The starting design is an antibody Fv against a chaperone from Gammaproteobacteria. It sits over the end of a helix near the target's N-terminus and reaches onto a neighbouring loop. The structures and binding effects are all computed, so they may be mistaken.

Target: MKKTPLEEAIYAVGSARALAERIGVTSMAITQWKRRGVPAHRVHSIVAACSGAVSAQDLRPDIFRAAMTT

Starting Fv: VH: EVQLVQSGAEVKKPGASVKVSCKASGYTFTYSHIHWVRQAPGQGLEWIGGIAPAFGTTKYRQKFQGRVTMTADTSTSTVYMELSSLRSEDTAVYYCARIPVRVAGRYVIYGLDVWGQGTLVTVSS VL: DVQVTQSPSSLSASVGDRVTITCRSSQSILESNSYMDLSWYLHKPGKAPQLLIYEVSTRASGVPDRFSGSGSGTDFTLTISSLQPEDFATYYCMQDLDQILTFGQGTKVEIK

Here is the predicted structure of the unmutated complex.
Amino acid sequence: MKKTPLEEAIYAVGSARALAERIGVTSMAITQWKRRGVPAHRVHSIVAACSGAVSAQDLRPDIFRAAMTT
Amino acid sequence: EVQLVQSGAEVKKPGASVKVSCKASGYTFTYSHIHWVRQAPGQGLEWIGGIAPAFGTTKYRQKFQGRVTMTADTSTSTVYMELSSLRSEDTAVYYCARIPVRVAGRYVIYGLDVWGQGTLVTVSS
Amino acid sequence: DVQVTQSPSSLSASVGDRVTITCRSSQSILESNSYMDLSWYLHKPGKAPQLLIYEVSTRASGVPDRFSGSGSGTDFTLTISSLQPEDFATYYCMQDLDQILTFGQGTKVEIK
């Protein structure tokens, strides 16, 4: 079993509260995102808040794509 | 080679404080969390707390809350643990150990994979 | 907060024996959607602990395949399939739940 990308971001920062503070949201919002998924408009804030521990593609692969390598 | 090297043994009187250092080398310091674990004579391993050096985030075991402070100095790749109001029950070997964290999508180990050599702290009258 | 209990507290065994150590956590995993971060450590007097197993069942680098981990929910097991002379030590499980680490009380494996 392994952590989801959101759980990896929380782990890297050290707590859900710490991540929430860096983004400017409540810890409740982080808890809701664990269940419902990360909102698209929050993805880049999460990436910045965890200093790139996870990428936008990690958090929402349905919306964000990494450049293809040849 | 990944290493955690701790400061030397300490002898303290009850009521004093001790500050133990843990210097990391061989990896990117901010790509792991540092945890402190102690073992008193005849006892098992006891977690004290941990720090995320990249962010300064700390968590402490409840019984140490108010007596322990952990800090990180990224310029020297060193973590410090300070324990105050020492009692004889605080006599133990204190270890630092790391848990690597995910960076840029890389898979990492979620266990205490590298340990310092331990620091004996003796609290006696 | 979380309590982690190992069983047995000690055991005596011979080289070649199969050894099983169990670890039980008091923490509900309702806050975690089936993920439980549990690891196992070996500790010998005068040395730092050594990681054996992480993420319940993944062997750490350099750990012999006679060591295996299993479990789910609140119940976890470390198995040593054929005990070797170097395996006489104290073993600890550790739960990582939201960066709060909890060690079991340890299981001492002694030579018979």

Numbering is sequential along each chain, and binder residues are marked VH or VL. Target Tyr11 is the centrepiece, surrounded by VH His33, Ile99, Val101 and Tyr110 and by VL Asp96 and Gln99. VH Phe55 covers a largely nonpolar patch formed by target Ala12, Val13, Arg22, Cys50 and Ser51. Each mutant is compared with the baseline, the best design so far.

VH F55E/Y110L is computed to bind far more weakly and is dropped. No reliable pose emerges, so the reasons are inferred. Glutamate puts a charge on the patch that the CDR-H2 ring covered, and leucine in CDR-H3 cannot keep tyrosine's hydrogen bond to target Glu8.

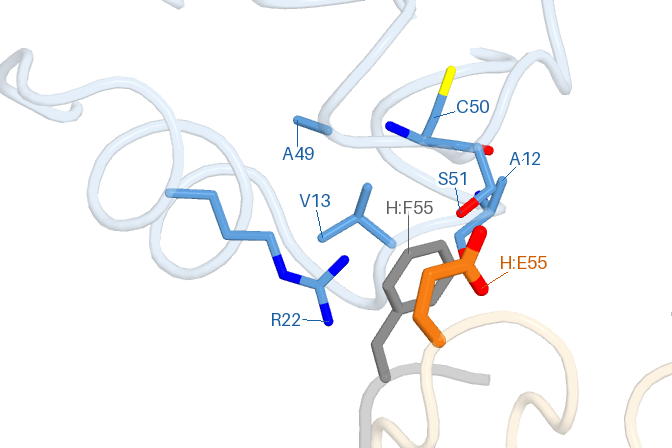
VH F55E, with the old side chain gray, the new one orange, and target residues including Val13, Arg22 and Cys50 blue. Each close-up shows one of several predicted models, with close polar atoms joined by dashes; the description keeps to bonds found in a majority of the models.

Where VH V101W/VL Q99V is made, predicted affinity climbs steeply, giving a new baseline. The CDR-H3 valine touched only target Tyr11, while tryptophan also reaches Ala12 and Ala53, plausibly burying more nonpolar surface. In CDR-L3, valine stays against target Tyr11 and Gly14 but loses glutamine's hydrogen bond to the backbone. The pose shifts, and neither mutation can be credited alone.

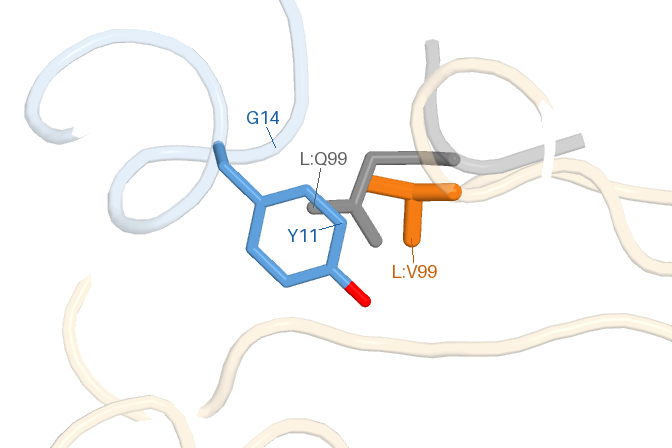
VL Q99V beside target Tyr11 and Gly14.

For the VH F55Y/VL L30Q/VL V99L mutant, modelled binding strength shrinks sharply, so the baseline stays. The pose is uncertain. The added hydroxyl may suit the patch at target Val13 poorly, though leucine could also fit awkwardly by Gly14. VL Leu30, in CDR-L1, only grazed target Met1.

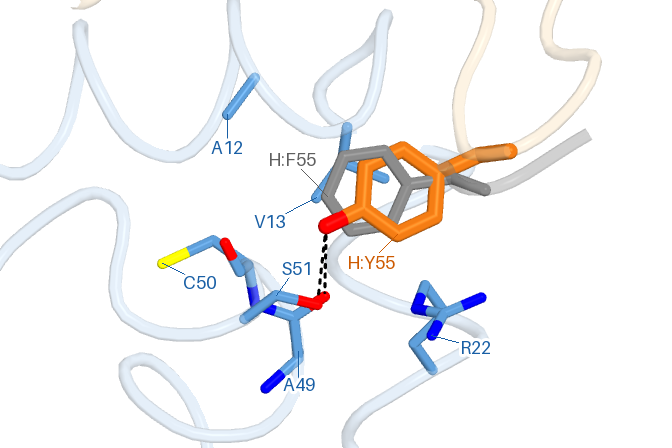
VH F55Y near target Ala12, Val13, Arg22 and Cys50.

VH Y110R/VL V99M is computed to bind more tightly and becomes the baseline. VH Tyr110 no longer had a stable contact, whereas arginine forms a salt bridge with target Glu8 and lies against Tyr11, a likely source of the gain. Methionine keeps only the contact with target Gly14. The pose shifts, and VH Ala104 forms a main-chain hydrogen bond with target Ala53.

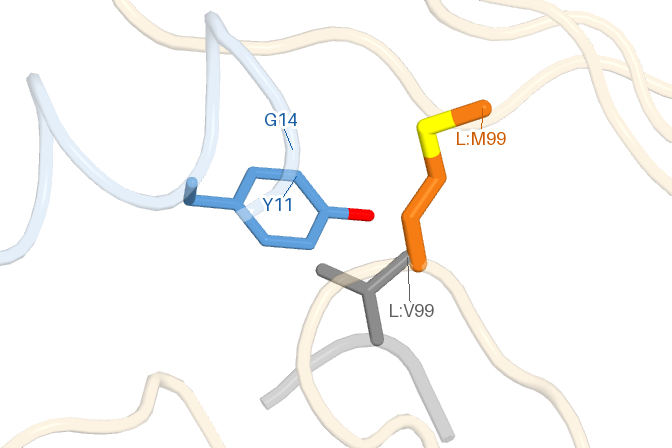
VL V99M beside target Tyr11 and Gly14.

With VH R110Y/VL M99F, predicted affinity slips a long way, and neither is kept. The restored tyrosine rests on target Lys3 instead of engaging Glu8 and Tyr11, consistent with the salt bridge mattering. Phenylalanine still meets target Gly14, but its bulk may share the blame.

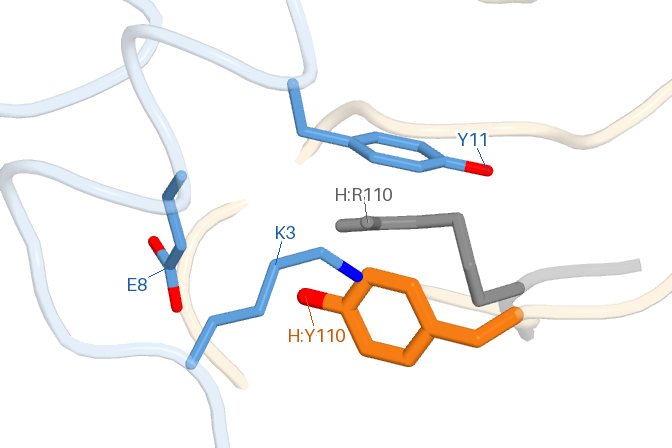
VH R110Y with target Lys3, Glu8 and Tyr11.

For VL S34E/D98P, expected binding strength shrinks, and the pair is discarded. The CDR-L1 serine brushed target Lys34, and glutamate finds no lasting partner. In CDR-L3, proline exchanges aspartate's contact with target Ser15 for one with Tyr11, and may constrain the loop unfavorably.

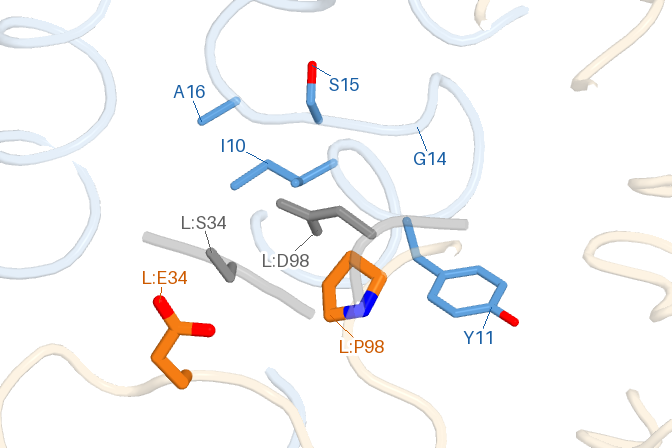
VL S34E/D98P near target Tyr11, Gly14 and Ser15.

Computed binding is essentially unaltered for VH T57Q/R102K, so the baseline stands. Glutamine in CDR-H2 loses threonine's hydrogen bond to the target Val13 backbone. Lysine in CDR-H3 trades a salt bridge with target Glu8 for a hydrogen bond to the Gly52 backbone. These changes may be minor or may cancel.

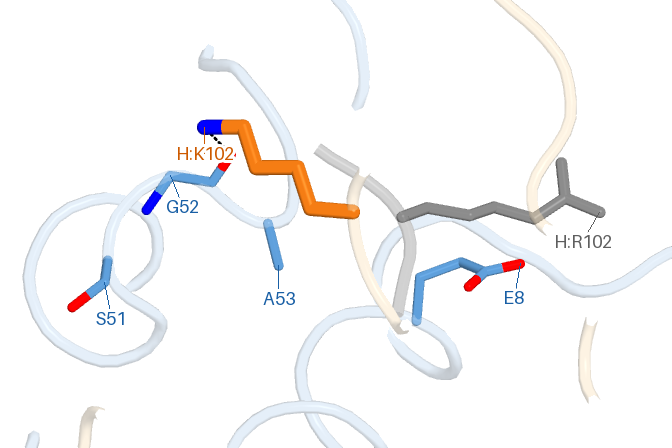
VH R102K with target Glu8, Gly52 and Ala53.

Where VH T57N/VL Y35F is made, predicted affinity falls heavily, and both are dropped. Asparagine keeps the bond to target Val13, and the CDR-L1 ring still meets target Lys3 and Tyr11 without its hydroxyl. VH Arg110 comes off target Tyr11, but the contacts hardly explain so large a loss.

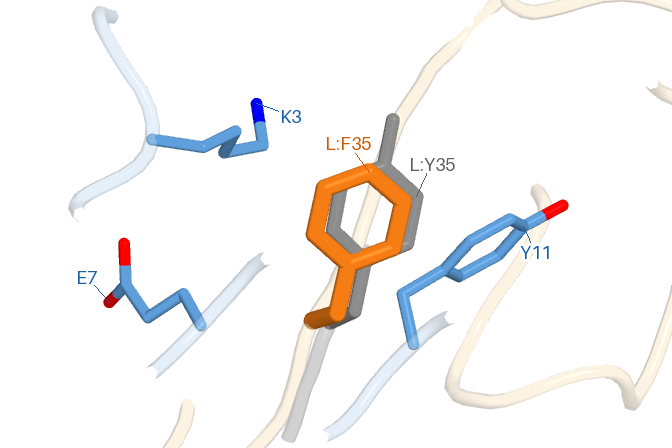
VL Y35F beside target Lys3, Glu7 and Tyr11.

For VH G105N/VL S34K/VL Y35W, modelled binding strength persists, leaving the baseline unchanged. Asparagine in CDR-H3 loses glycine's backbone hydrogen bond to target Asp58, lysine finds no partner, and tryptophan keeps target Lys3 but leaves Tyr11. The lost contacts appear dispensable.

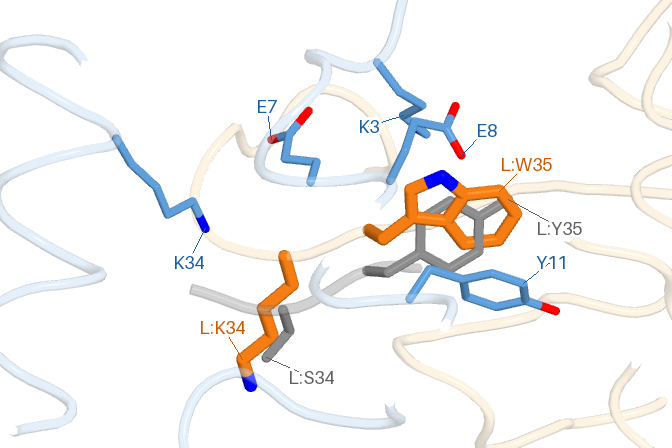
VL S34K/Y35W near target Lys3, Tyr11 and Lys34.

VH F55M/W101Y is computed to bind much more weakly and is set aside. Methionine holds target Val13 and Arg22 but uncovers Ala12, Cys50 and Ser51, suggesting that a flexible chain replaces the flat ring poorly. Tyrosine retains tryptophan's partners with a smaller ring, while VH Ala104 loses its main-chain bond.

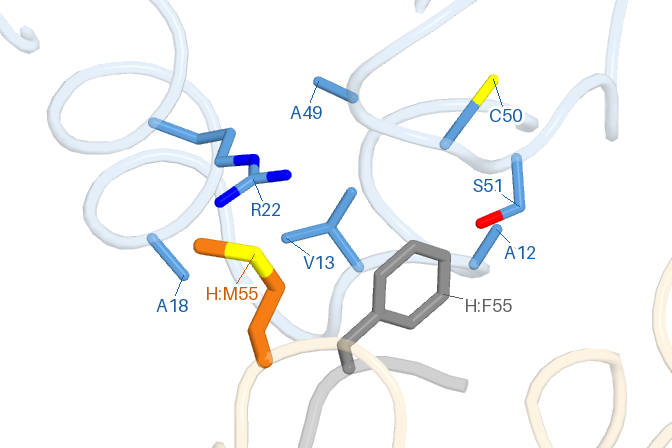
VH F55M with target Ala12, Val13, Arg22 and Cys50.

With VH H33L/VH W101M/VL D98H, predicted affinity drops steeply, and none is kept. Leucine in CDR-H1 cannot make histidine's hydrogen bonds to the backbone of target Tyr11 and Ala12. Of tryptophan's partners, methionine retains only target Ala12, and the new VL histidine leaves target Ser15. The grip on the helix probably loosens from several sides.

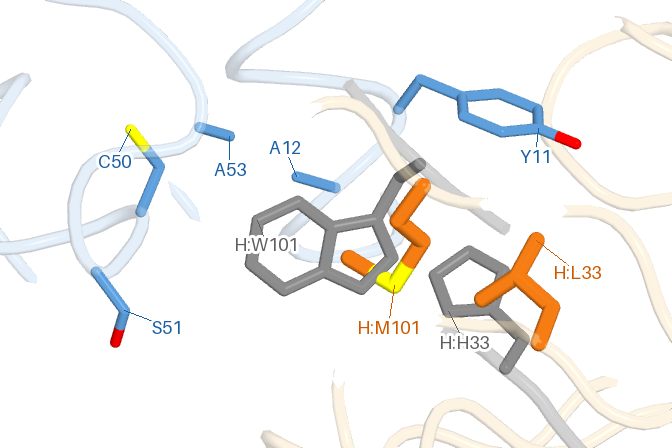
VH H33L/W101M around target Tyr11, Ala12 and Ala53.

For VH F55M/V103M, expected binding strength shrinks greatly, so the baseline stays. VH Met55 covers most of the patch this time, missing target Ser51, while VH position 103 in CDR-H3 only skims the target before and after. F55M is common to two large losses, which implicates the missing ring without isolating it.

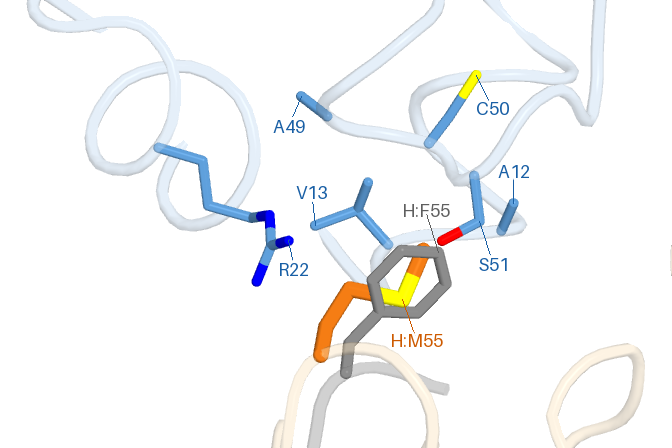
VH F55M near target Val13, Arg22, Cys50 and Ser51.

VL I29L/Y35D leaves computed binding about the same and is not adopted. Neither side chain at VL position 29 in CDR-L1 engages the target. Aspartate gives up target Lys3 and Tyr11 for a hydrogen bond to the Met1 backbone, and VL Asn33 picks up target Met1 and Glu7, perhaps compensating.

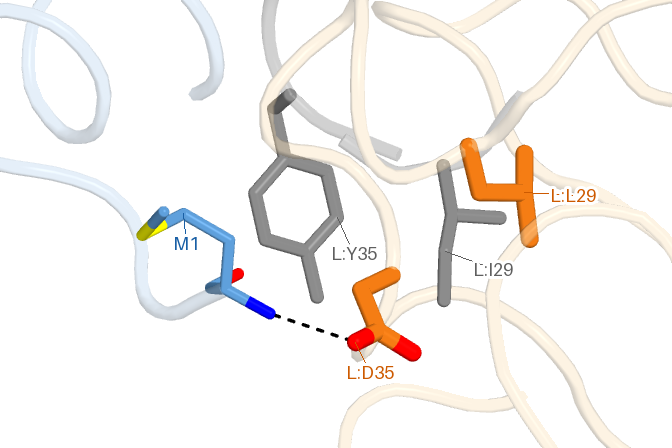
VL I29L/Y35D by target Met1, with the old binder overlaid on the new pose.

Where VH V103F/VH V108Y/VL I29L is made, predicted affinity climbs, and all three join the baseline. Phenylalanine settles against target Gly52, which valine only brushed and whose lack of a side chain leaves room for a ring. The CDR-H3 tyrosine and the leucine make no lasting target contact but may shape their loops. VL Glu31 also gains a salt bridge to target Lys3, though it nears the like-charged Glu7, and VL Ser32 hydrogen-bonds to that glutamate.

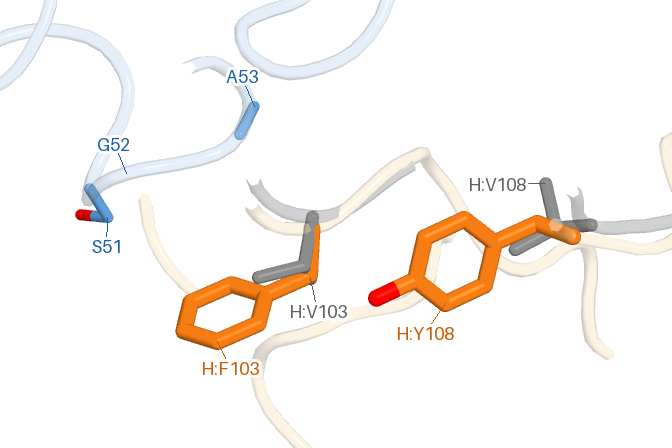
VH V103F/V108Y with target Ser51, Gly52 and Ala53.

For VH R110K/VL D37G/VL D96G, modelled binding strength shrinks sharply, and the mutant is rejected. The pose shifts, and lysine, despite its charge, holds neither target Glu8 nor Tyr11. The glycines remove a faint CDR-L1 contact and a CDR-L3 hydrogen bond, both with target Tyr11, probably leaving that ring poorly enclosed.

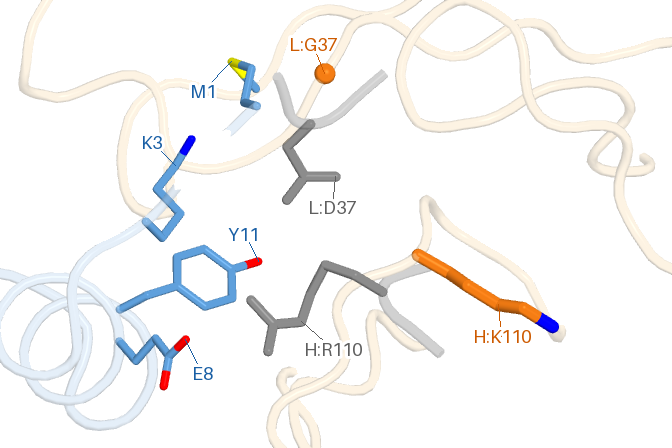
VH R110K/VL D37G near target Lys3, Glu8 and Tyr11.

VH A104G/VL N33D/VL Y35D is computed to bind far more weakly and is dropped. Glycine loses the main-chain bond to target Ala53, perhaps by loosening CDR-H3, and VL Asp33 loses asparagine's bond to the target Lys2 backbone. VL Asp35 pairs with target Lys3, but in the shifted pose VL Glu31 and VH Arg110 lose their salt bridges.

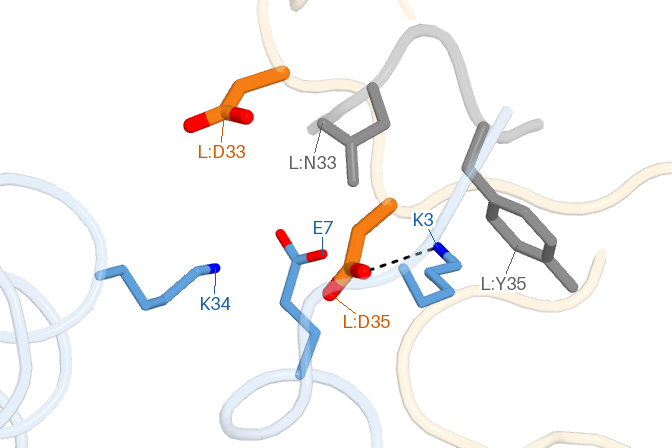
VL N33D/Y35D near target Lys3, Glu7 and Lys34, with the old binder overlaid on the new pose.

With VH A104N/VL D96V, predicted affinity slips a long way, and the baseline holds. Asparagine loses the main-chain bond to target Ala53, and valine loses aspartate's hydrogen bond and contact with target Tyr11. New contacts elsewhere, including a salt bridge from VL Asp37 to target Lys3, apparently cannot compensate.

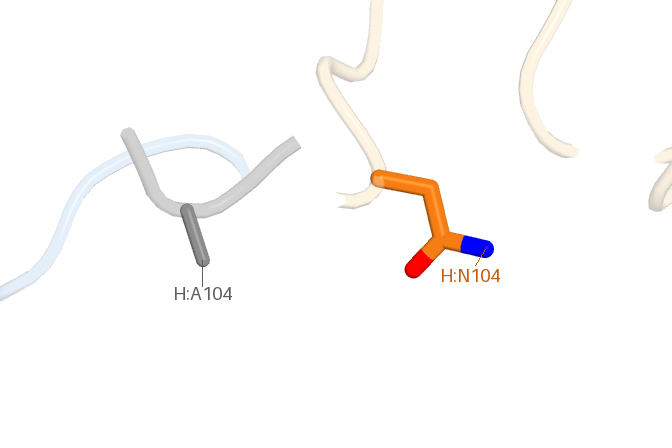
VH A104N, with the old binder overlaid on the new pose.

The best design overall carries VH V101W/V103F/V108Y/Y110R and VL I29L/Q99M. Its interface is modelled with confidence, and it is predicted to bind far better than the start.

Final Fv: VH: EVQLVQSGAEVKKPGASVKVSCKASGYTFTYSHIHWVRQAPGQGLEWIGGIAPAFGTTKYRQKFQGRVTMTADTSTSTVYMELSSLRSEDTAVYYCARIPWRFAGRYYIRGLDVWGQGTLVTVSS VL: DVQVTQSPSSLSASVGDRVTITCRSSQSLLESNSYMDLSWYLHKPGKAPQLLIYEVSTRASGVPDRFSGSGSGTDFTLTISSLQPEDFATYYCMQDLDMILTFGQGTKVEIK

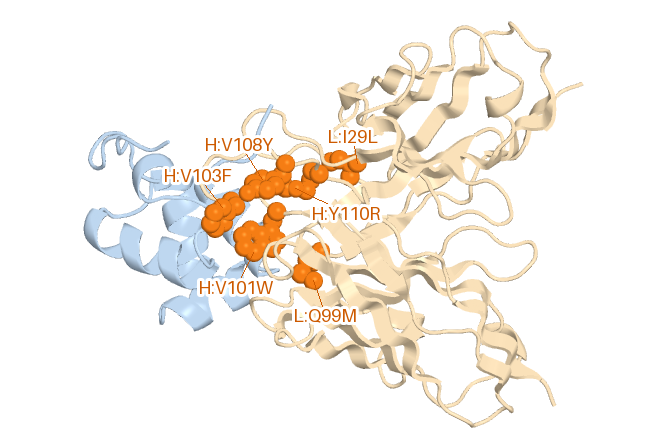
The whole final complex, with the target pale blue, the binder pale orange, and side chains that differ from the start as orange spheres.

The predictions favor enclosing target Tyr11 with both nonpolar surface and polar partners, though every mutation came with others, so individual roles are inferred. That means a large aromatic at VH 101, histidine at VH 33 for the helix backbone, aspartate at VL 96 to hydrogen-bond with the tyrosine, and arginine at VH 110 to pair with target Glu8. Nearby, they favor phenylalanine at VH 55 over target Val13 and Cys50, methionine at VL 99 by target Gly14, and VH Phe103 and Ala104 along target Gly52 and Ala53. CDR-L1 is more forgiving, though not uniformly. They argue against polar or flexible replacements for VH Phe55, and against giving up the VH Arg110 salt bridge or the hydrogen bonds of VH His33, VH Ala104 and VL Asp96.